# Editing a nanobody against a Solibacillus RNA methyltransferase

Target, an RNA methyltransferase from Solibacillus (possibly one domain of it): MKKLFEAQNMLSMKQFERLRFDGMYALEQITEQQYACQTDRFHILIEAKKINVQHLFDSGFLLDCESLQKLVIERIS

Starting nanobody: QVQLQESGGGLEQAGDSLRLSCAASGLTVSSSSMGWFRQAPGKEREFVAYIFKNNGNTYYTNSVKGRFTISRDNAKNTVYLQMNSLKPEDTAVYYCARESVERIGGRNRPVYYWGQGTQVTVSS

Folding the sequences together gives this model.
Amino acid sequence: MKKLFEAQNMLSMKQFERLRFDGMYALEQITEQQYACQTDRFHILIEAKKINVQHLFDSGFLLDCESLQKLVIERIS
Amino acid sequence: QVQLQESGGGLEQAGDSLRLSCAASGLTVSSSSMGWFRQAPGKEREFVAYIFKNNGNTYYTNSVKGRFTISRDNAKNTVYLQMNSLKPEDTAVYYCARESVERIGGRNRPVYYWGQGTQVTVSS
């Protein structure tokens, strides 16, 4: 088990359909079409025709997106 | 200082209903994004329900949609989780949480404030 006690702040995406984030985040918006959160370094906005939240933990999230339309990753100064 | 105190947990049978309460001090629940998380033995603490500060929209993890309802009572500065049609899989310690973004070490970082938790046990 790697040092699971260190936050990685890792966002990964498979085929523009599955998005996984590992790390601390604060939820800002969840609808069927929009998911927004803030991590320690980035604000993340996801828009799709349909967003299915597969898992939400305080240590990360996993989303399935149908027809991803927008992914915005903006550094927080 | 922020303090969150959960109450209302207990031993229930499948199909029963239970309401959890989260009394807050050091914050105003009407202007705070608040949530309920739960932790079953040997598992990570997972999200259950959330109520957003700006618009009062709610969100639920799929396993509780249609069964659980989050709400707030601004006069009592309290957030509730109404749990209907309880299942053994709902057995967990339930935590009330407030998310905020705080400046730590020169960065804006997400921070969770947690209550101490209340045990919910559902037998079949």

Residues are numbered sequentially along each chain, not by an antibody scheme. Nothing here is measured: the structures are predictions, and each outcome reflects how a model rates the variant's interface.

The site spans target strand residues Y25 to I30, Q38, V53, L56 and F57, along with loop residues including M24, D40 and D58. In the starting design, the binder's CDR2 covers target L27 to I30, its CDR3 reaches M24 to L27 and Q38 to R41, and its framework meets L56 to D58. Each variant is compared with the parent, the best design so far.

## 1. Y59→S, V101→T, P110→L

This variant scores below the parent. Originally, binder Y59 in CDR2 rests on target I30, V53 and L56, while in CDR3, V101 meets target Q38 and P110 lies over target M24 to A26 and T39. The variant has no reliable docking, so the loss cannot be traced to one edit.

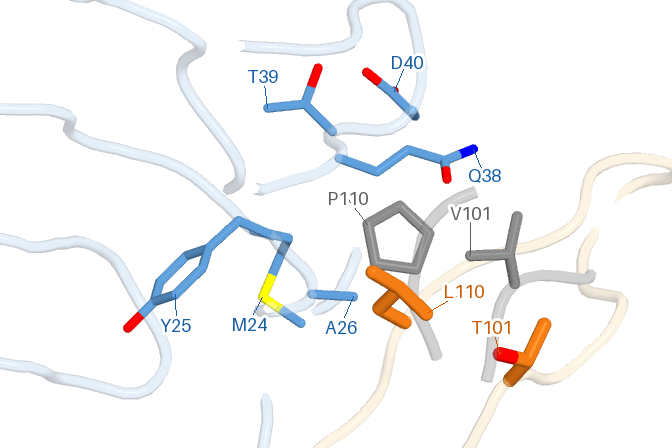
P110→L and V101→T near target M24 to A26 and Q38 to D40, with old side chains gray, new ones orange and target residues blue. Only one of the repeated predictions is pictured each time, with dashes for its possible hydrogen bonds; the text counts only contacts that most of the models share.

## 2. F52→P, Y59→N, P110→V

The result is a poorer predicted binder, again without a dependable pose. Binder F52 had covered target L27 to I30. Removing both its ring and that of Y59 plausibly strips CDR2 of nonpolar contact, though V110 may also contribute.

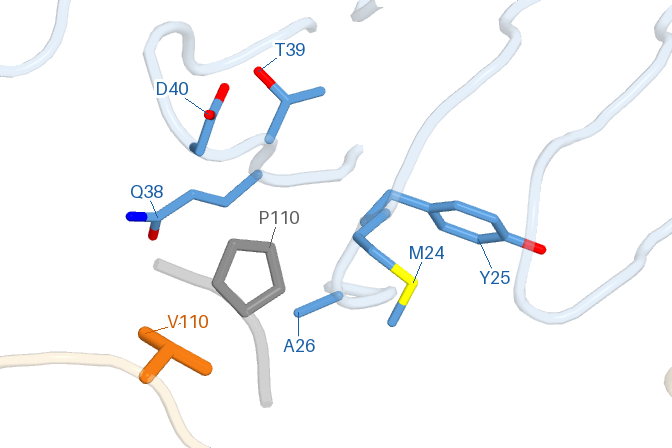
P110→V, laid onto the earlier design's pose, near target M24 to A26 and Q38 to D40.

## 3. N108→H, R109→H

The modelled interaction gets stronger. In CDR3, H108 settles against target I76, which N108 only grazed, while H109 gives up the arginine's contact with target D40. Framework F47 gains target F57. Either edit could be responsible, and both enter the new parent.

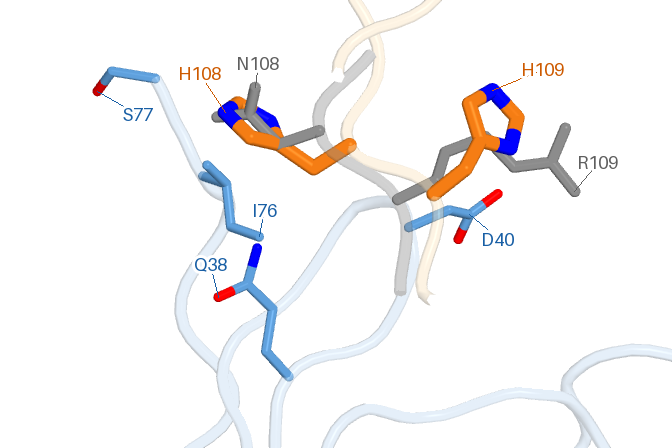
N108→H and R109→H with target Q38, D40, I76 and S77.

## 4. E99→L, S100→G

This pair underperforms in silico. Binder E99 in CDR3 had touched target A26 and hydrogen-bonded to the backbone of target L27. Leucine's side chain cannot make that bond, and here both L99 and G100 merely brush A26, so a polar anchor seems to go unreplaced.

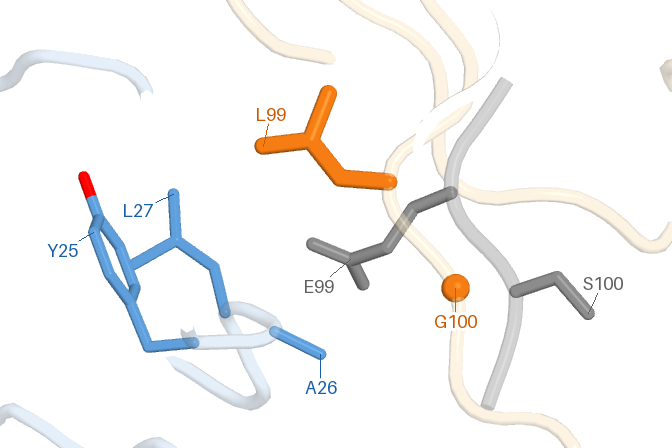
E99→L and S100→G beside target Y25, A26 and L27.

## 5. Y59→W, V101→A, Y112→G

The variant ranks lower. W59 adds target V53 to the tyrosine's contacts, but A101 nearly lets go of target Q38. In CDR3, G112 loses Y112's contact with target M24 and its hydrogen bond to the target Y25 backbone. These losses may outweigh anything tryptophan offers.

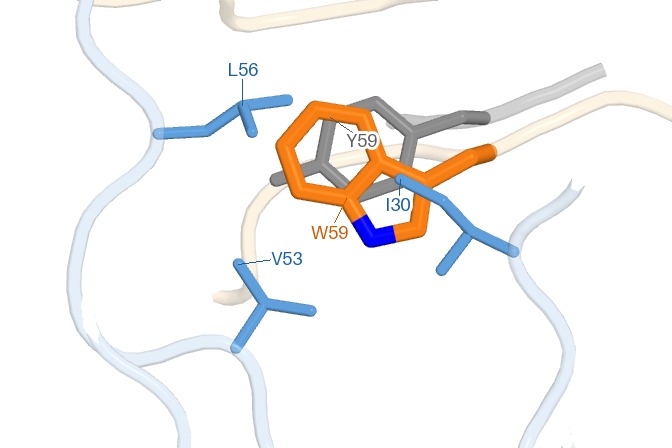
Y59→W against target I30, V53 and L56.

## 6. S100→G, Y112→H

Predicted binding weakens. H112 keeps the tyrosine's contacts and also reaches target D58, while G100 skims target A26. Framework F37 loses target D58 and F47 loses target L27, but with gains elsewhere the contacts give no clear explanation.

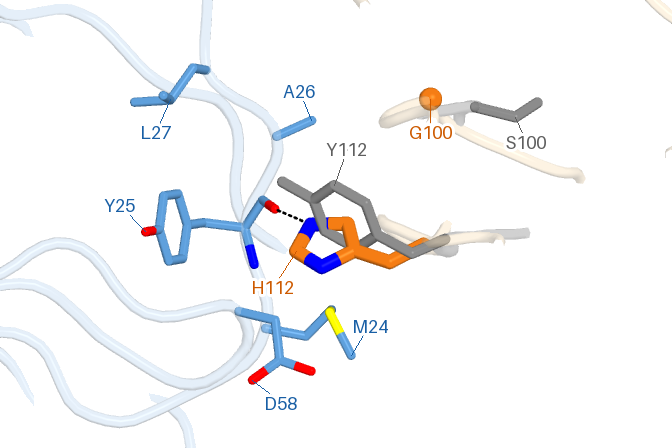
Y112→H and S100→G with target M24 to L27 and D58.

## 7. E99→L, H108→N, Y112→H

This combination scores above the parent. L99 now lies against target Y25 and D58 and pairs backbone to backbone with target L27, as neighbouring strands do. H112 adds target D58, N108 retains target I76, and framework F37 shifts onto target L56 and F57.

L99 and H112 each appeared earlier in a lower-ranked variant, alongside G100 and H108, so their value seems to depend on their neighbours. All three edits carry forward.

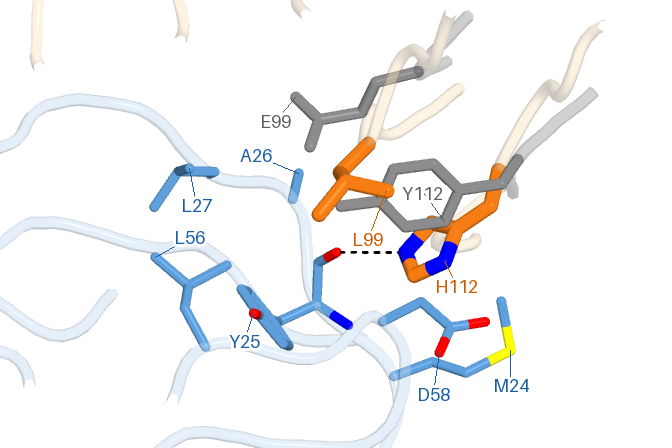
E99→L and Y112→H among target M24 to L27, L56 and D58.

## 8. H112→Y

Restoring tyrosine gives a far poorer predicted binder. It touches the same target residues as histidine, yet framework F37 loses target L56 and F57, and CDR2's N57 loses its hydrogen bond to the target I30 backbone. The smaller ring may let the rest of this interface seat properly.

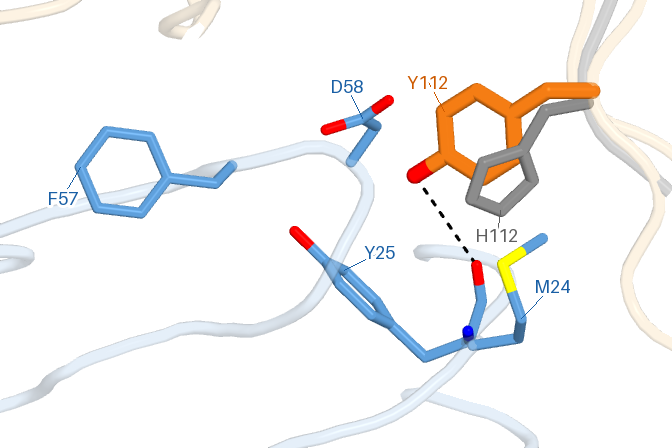
H112→Y beside target M24, Y25, F57 and D58.

## 9. L99→Q, S100→A, N108→D

The variant scores below the parent, and its pose shifts. Q99 trades target Y25 and D58 for A26 and L27, with a hydrogen bond to L27 replacing the backbone pairing. A100 stays marginal. D108 leaves target I76 and brings a negative charge near target D40, possibly an unfavourable match.

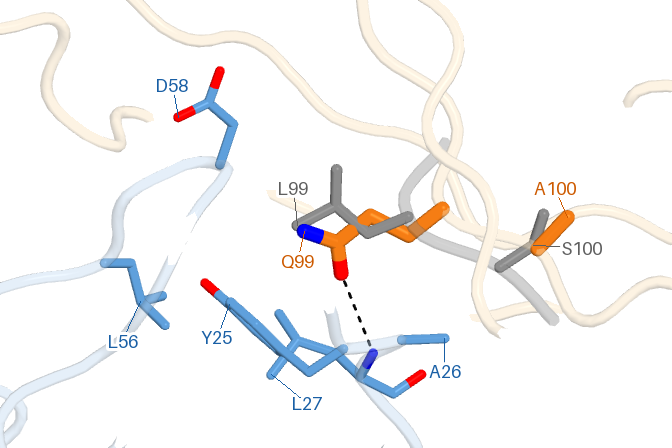
L99→Q and S100→A with target Y25 to L27, L56 and D58.

## 10. S33→L, T58→S, Y59→L

This set ranks far lower. In the parent, CDR1's S33 grazes target L27, CDR2's T58 has no lasting contact, and Y59 covers target I30 and V53. No trustworthy pose emerges, leaving crowding at 33 and loss of the ring at 59 as guesses.

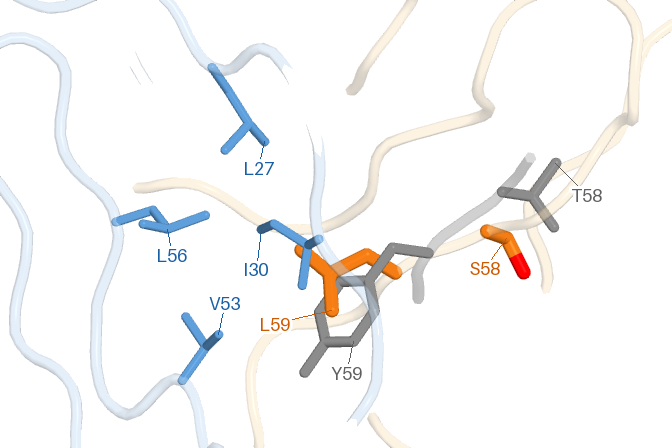
Y59→L and T58→S near target L27, I30, V53 and L56.

## 11. F52→L, N108→T, P110→I

The modelled interaction gets much weaker. L52 keeps target Q29 and I30 but loses L27 and E28. T108 moves from target I76 to D40, which I110 no longer touches. Binder L99 also loses its backbone pairing, suggesting a looser hold on the target strand.

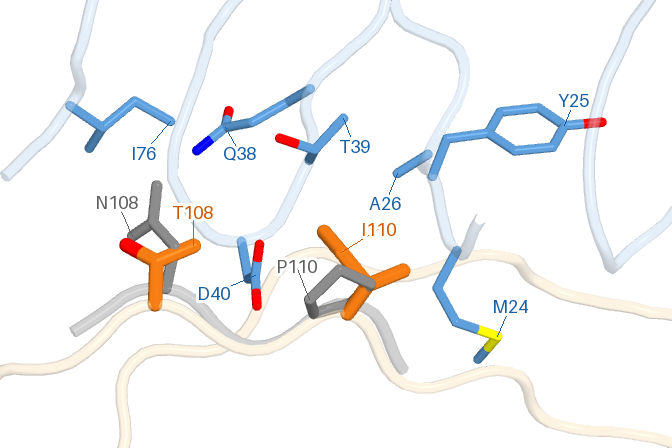
P110→I and N108→T with target M24 to A26, Q38 to D40 and I76.

## 12. L99→I, N108→H

These edits underperform badly in silico. H108 keeps target I76, but I99 touches only target A26, losing Y25, D58 and the pairing with L27. Isoleucine branches closer to the backbone than leucine and may fit less well, although it is not tested alone.

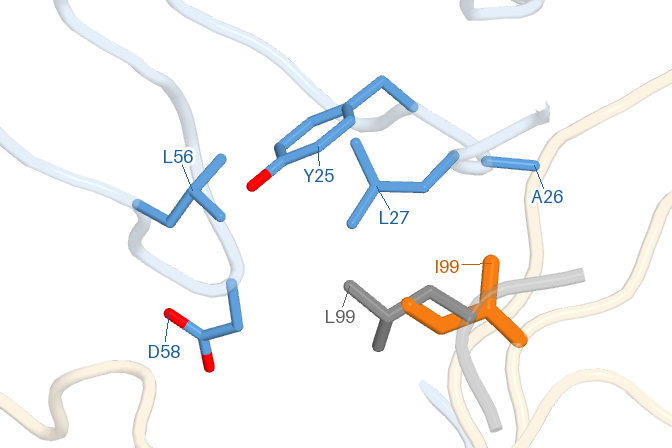
L99→I beside target Y25 to L27, L56 and D58.

## 13. S100→G

This single edit makes a better predicted binder. Glycine, like serine, hardly meets target A26, so the benefit looks indirect. Binder H109 gains a hydrogen bond to target D40, and H112 gains contact with target Y25 and a bond to the D58 backbone, though L99 leaves D58.

Glycine's flexibility may help CDR3 settle now that L99 and H112 are both present; variants 4 and 6 had only one of them. G100 joins the parent.

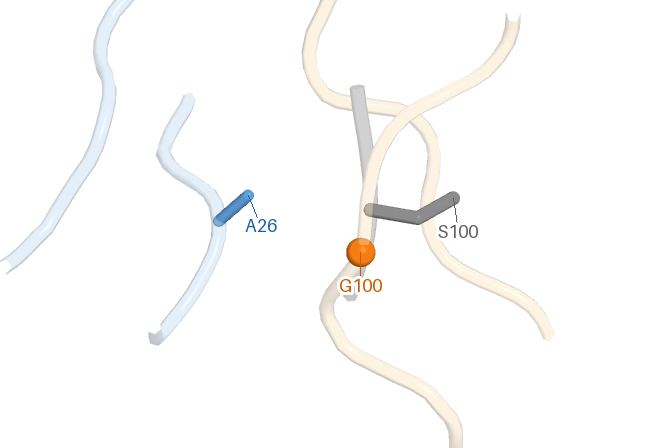
S100→G next to target A26.

## 14. Y59→I, L99→V, H109→Y

The variant scores far below the parent. I59 keeps only target I30, losing V53 and the tyrosine's hydrogen bonds to the target I51 and V53 backbones. The shorter V99 retains backbone pairing but stops packing against target L27. Y109 touches target D40 without histidine's hydrogen bond. Any of these could matter.

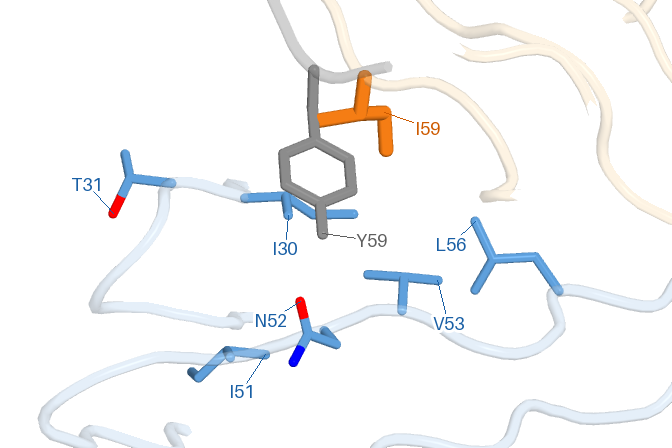
Y59→I with target I30, T31, I51 to V53 and L56.

## 15. F52→L, G100→S, N108→T

Predicted binding drops sharply. L52 reaches only target E28 and Q29, and binder L99 loses its packing against target L27. T108 still hydrogen-bonds to target Q38. S100 undoes the previous gain, and the smaller side chain at 52 probably adds to the cost.

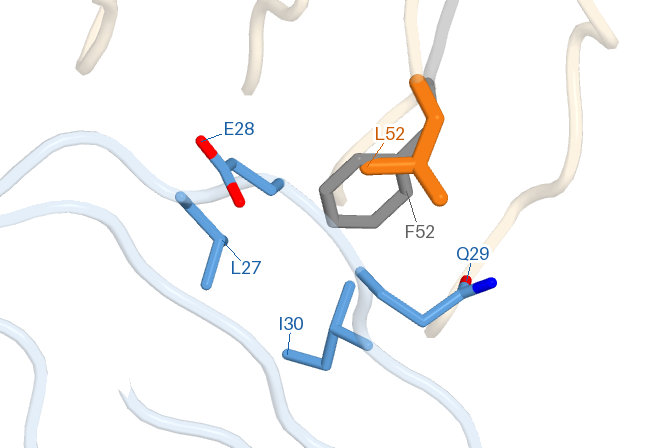
F52→L over target L27 to I30.

## 16. F52→L, H109→R

This pair ranks lower. R109 turns the hydrogen bond with target D40 into a salt bridge, but L52 loses target L27 and E28. Every L52 variant has let go of L27, which suggests that phenylalanine's broad ring is needed to span the strand.

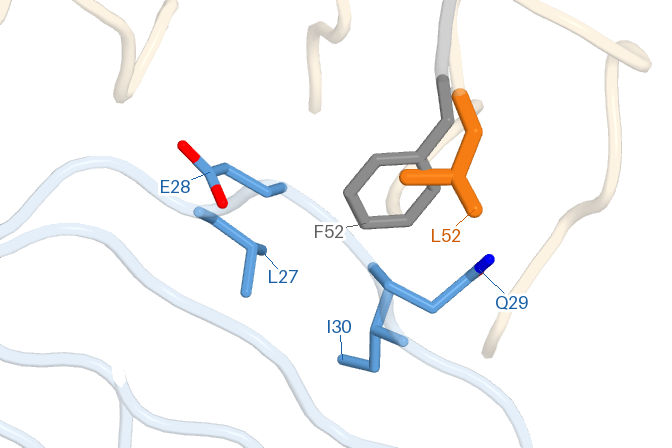
F52→L alongside target L27, E28, Q29 and I30.

## 17. P110→A

Alanine weakens the modelled interaction. It keeps target M24 and Y25 and forms a backbone hydrogen bond to target D40, but no longer packs against T39 or D40. Proline's ring probably helps both by bridging these target segments and by stiffening CDR3.

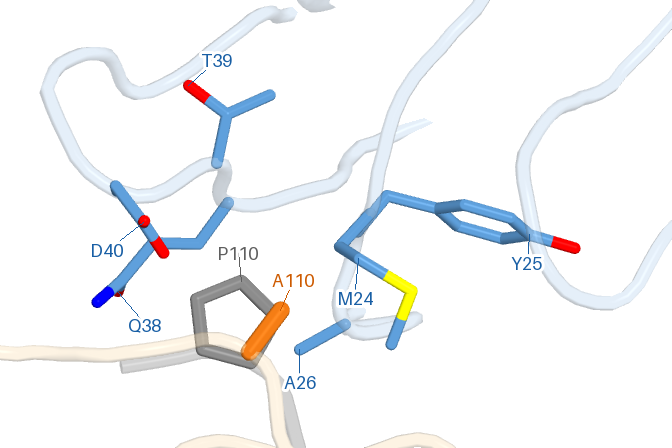
P110→A between target M24 to A26 and Q38 to D40.

## 18. T58→S, P110→F

The outcome is a much poorer predicted binder. Position 58 stays off the target, while F110 keeps proline's contacts and adds target A26 and Q38. However, binder H109 loses its bond to target D40, and H112 its packing on target Y25. The bulkier ring may displace its neighbours.

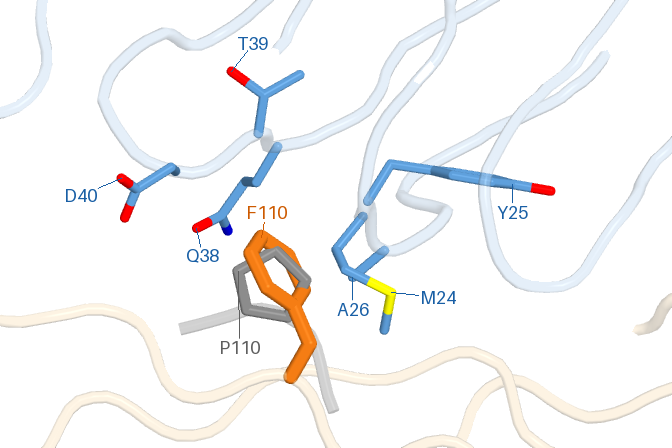
P110→F with target M24 to A26 and Q38 to D40.

## 19. S33→T

The variant falls far below the parent in silico. Threonine, like serine, only grazes target L27. Yet binder L99 loses target Y25 and its backbone pairing with L27, and the framework contacts rearrange. The added methyl may nudge CDR3 out of position.

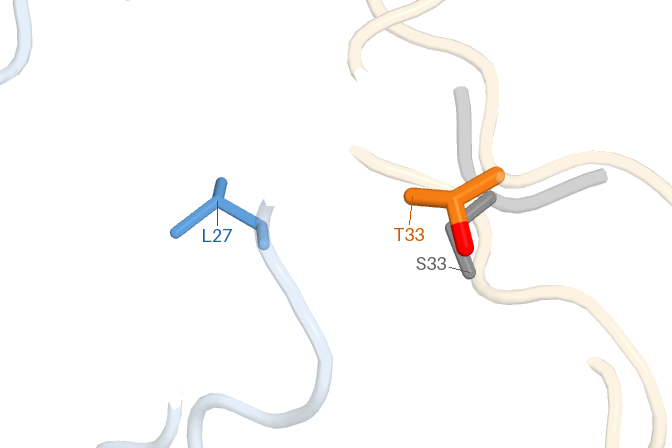
S33→T near target L27.

## The final design

Variant 13 is the best overall, ranking far above the start with a confidently predicted interface. It carries E99→L, S100→G, R109→H and Y112→H.

Final sequence: QVQLQESGGGLEQAGDSLRLSCAASGLTVSSSSMGWFRQAPGKEREFVAYIFKNNGNTYYTNSVKGRFTISRDNAKNTVYLQMNSLKPEDTAVYYCARLGVERIGGRNHPVHYWGQGTQVTVSS

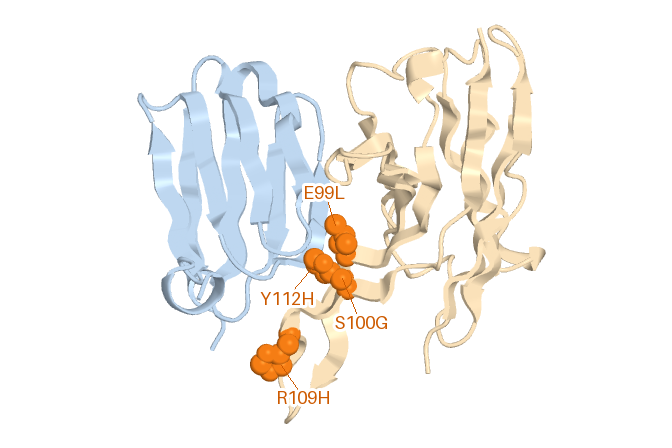
The final complex, with the target pale blue, the binder pale orange and side chains that differ from the start as orange spheres.

## What the predictions favor for this target

The modelled interface centres on the target strand from Y25 to I30. The predictions favor leucine at binder 99, lying on Y25 and L27 and pairing with the L27 backbone, followed by a flexible glycine at 100. In CDR2 they favor aromatics: F52 to span target L27 to I30, and Y59 to cover target I30 and V53 while bonding to nearby backbone. Binder Y50 adds contact with target L27, and framework F37 and F47 cover target L56.

The target's acidic loop residues take polar partners in the model. Binder H112 and W114 hydrogen-bond to D58, H109 and R107 engage D40, and K65 forms a salt bridge with E32. Binder P110 fits compactly between target M24 and Y25 on one side and T39 and D40 on the other.

Single edits argue most clearly against threonine at binder 33, alanine at 110 and a return to tyrosine at 112. Combined edits also caution against losing the rings at 52 and 59, placing isoleucine or valine at 99, or enlarging 110. The favored residues at 99, 100 and 112 are best treated as a set, since partial combinations rank lower in an earlier parent.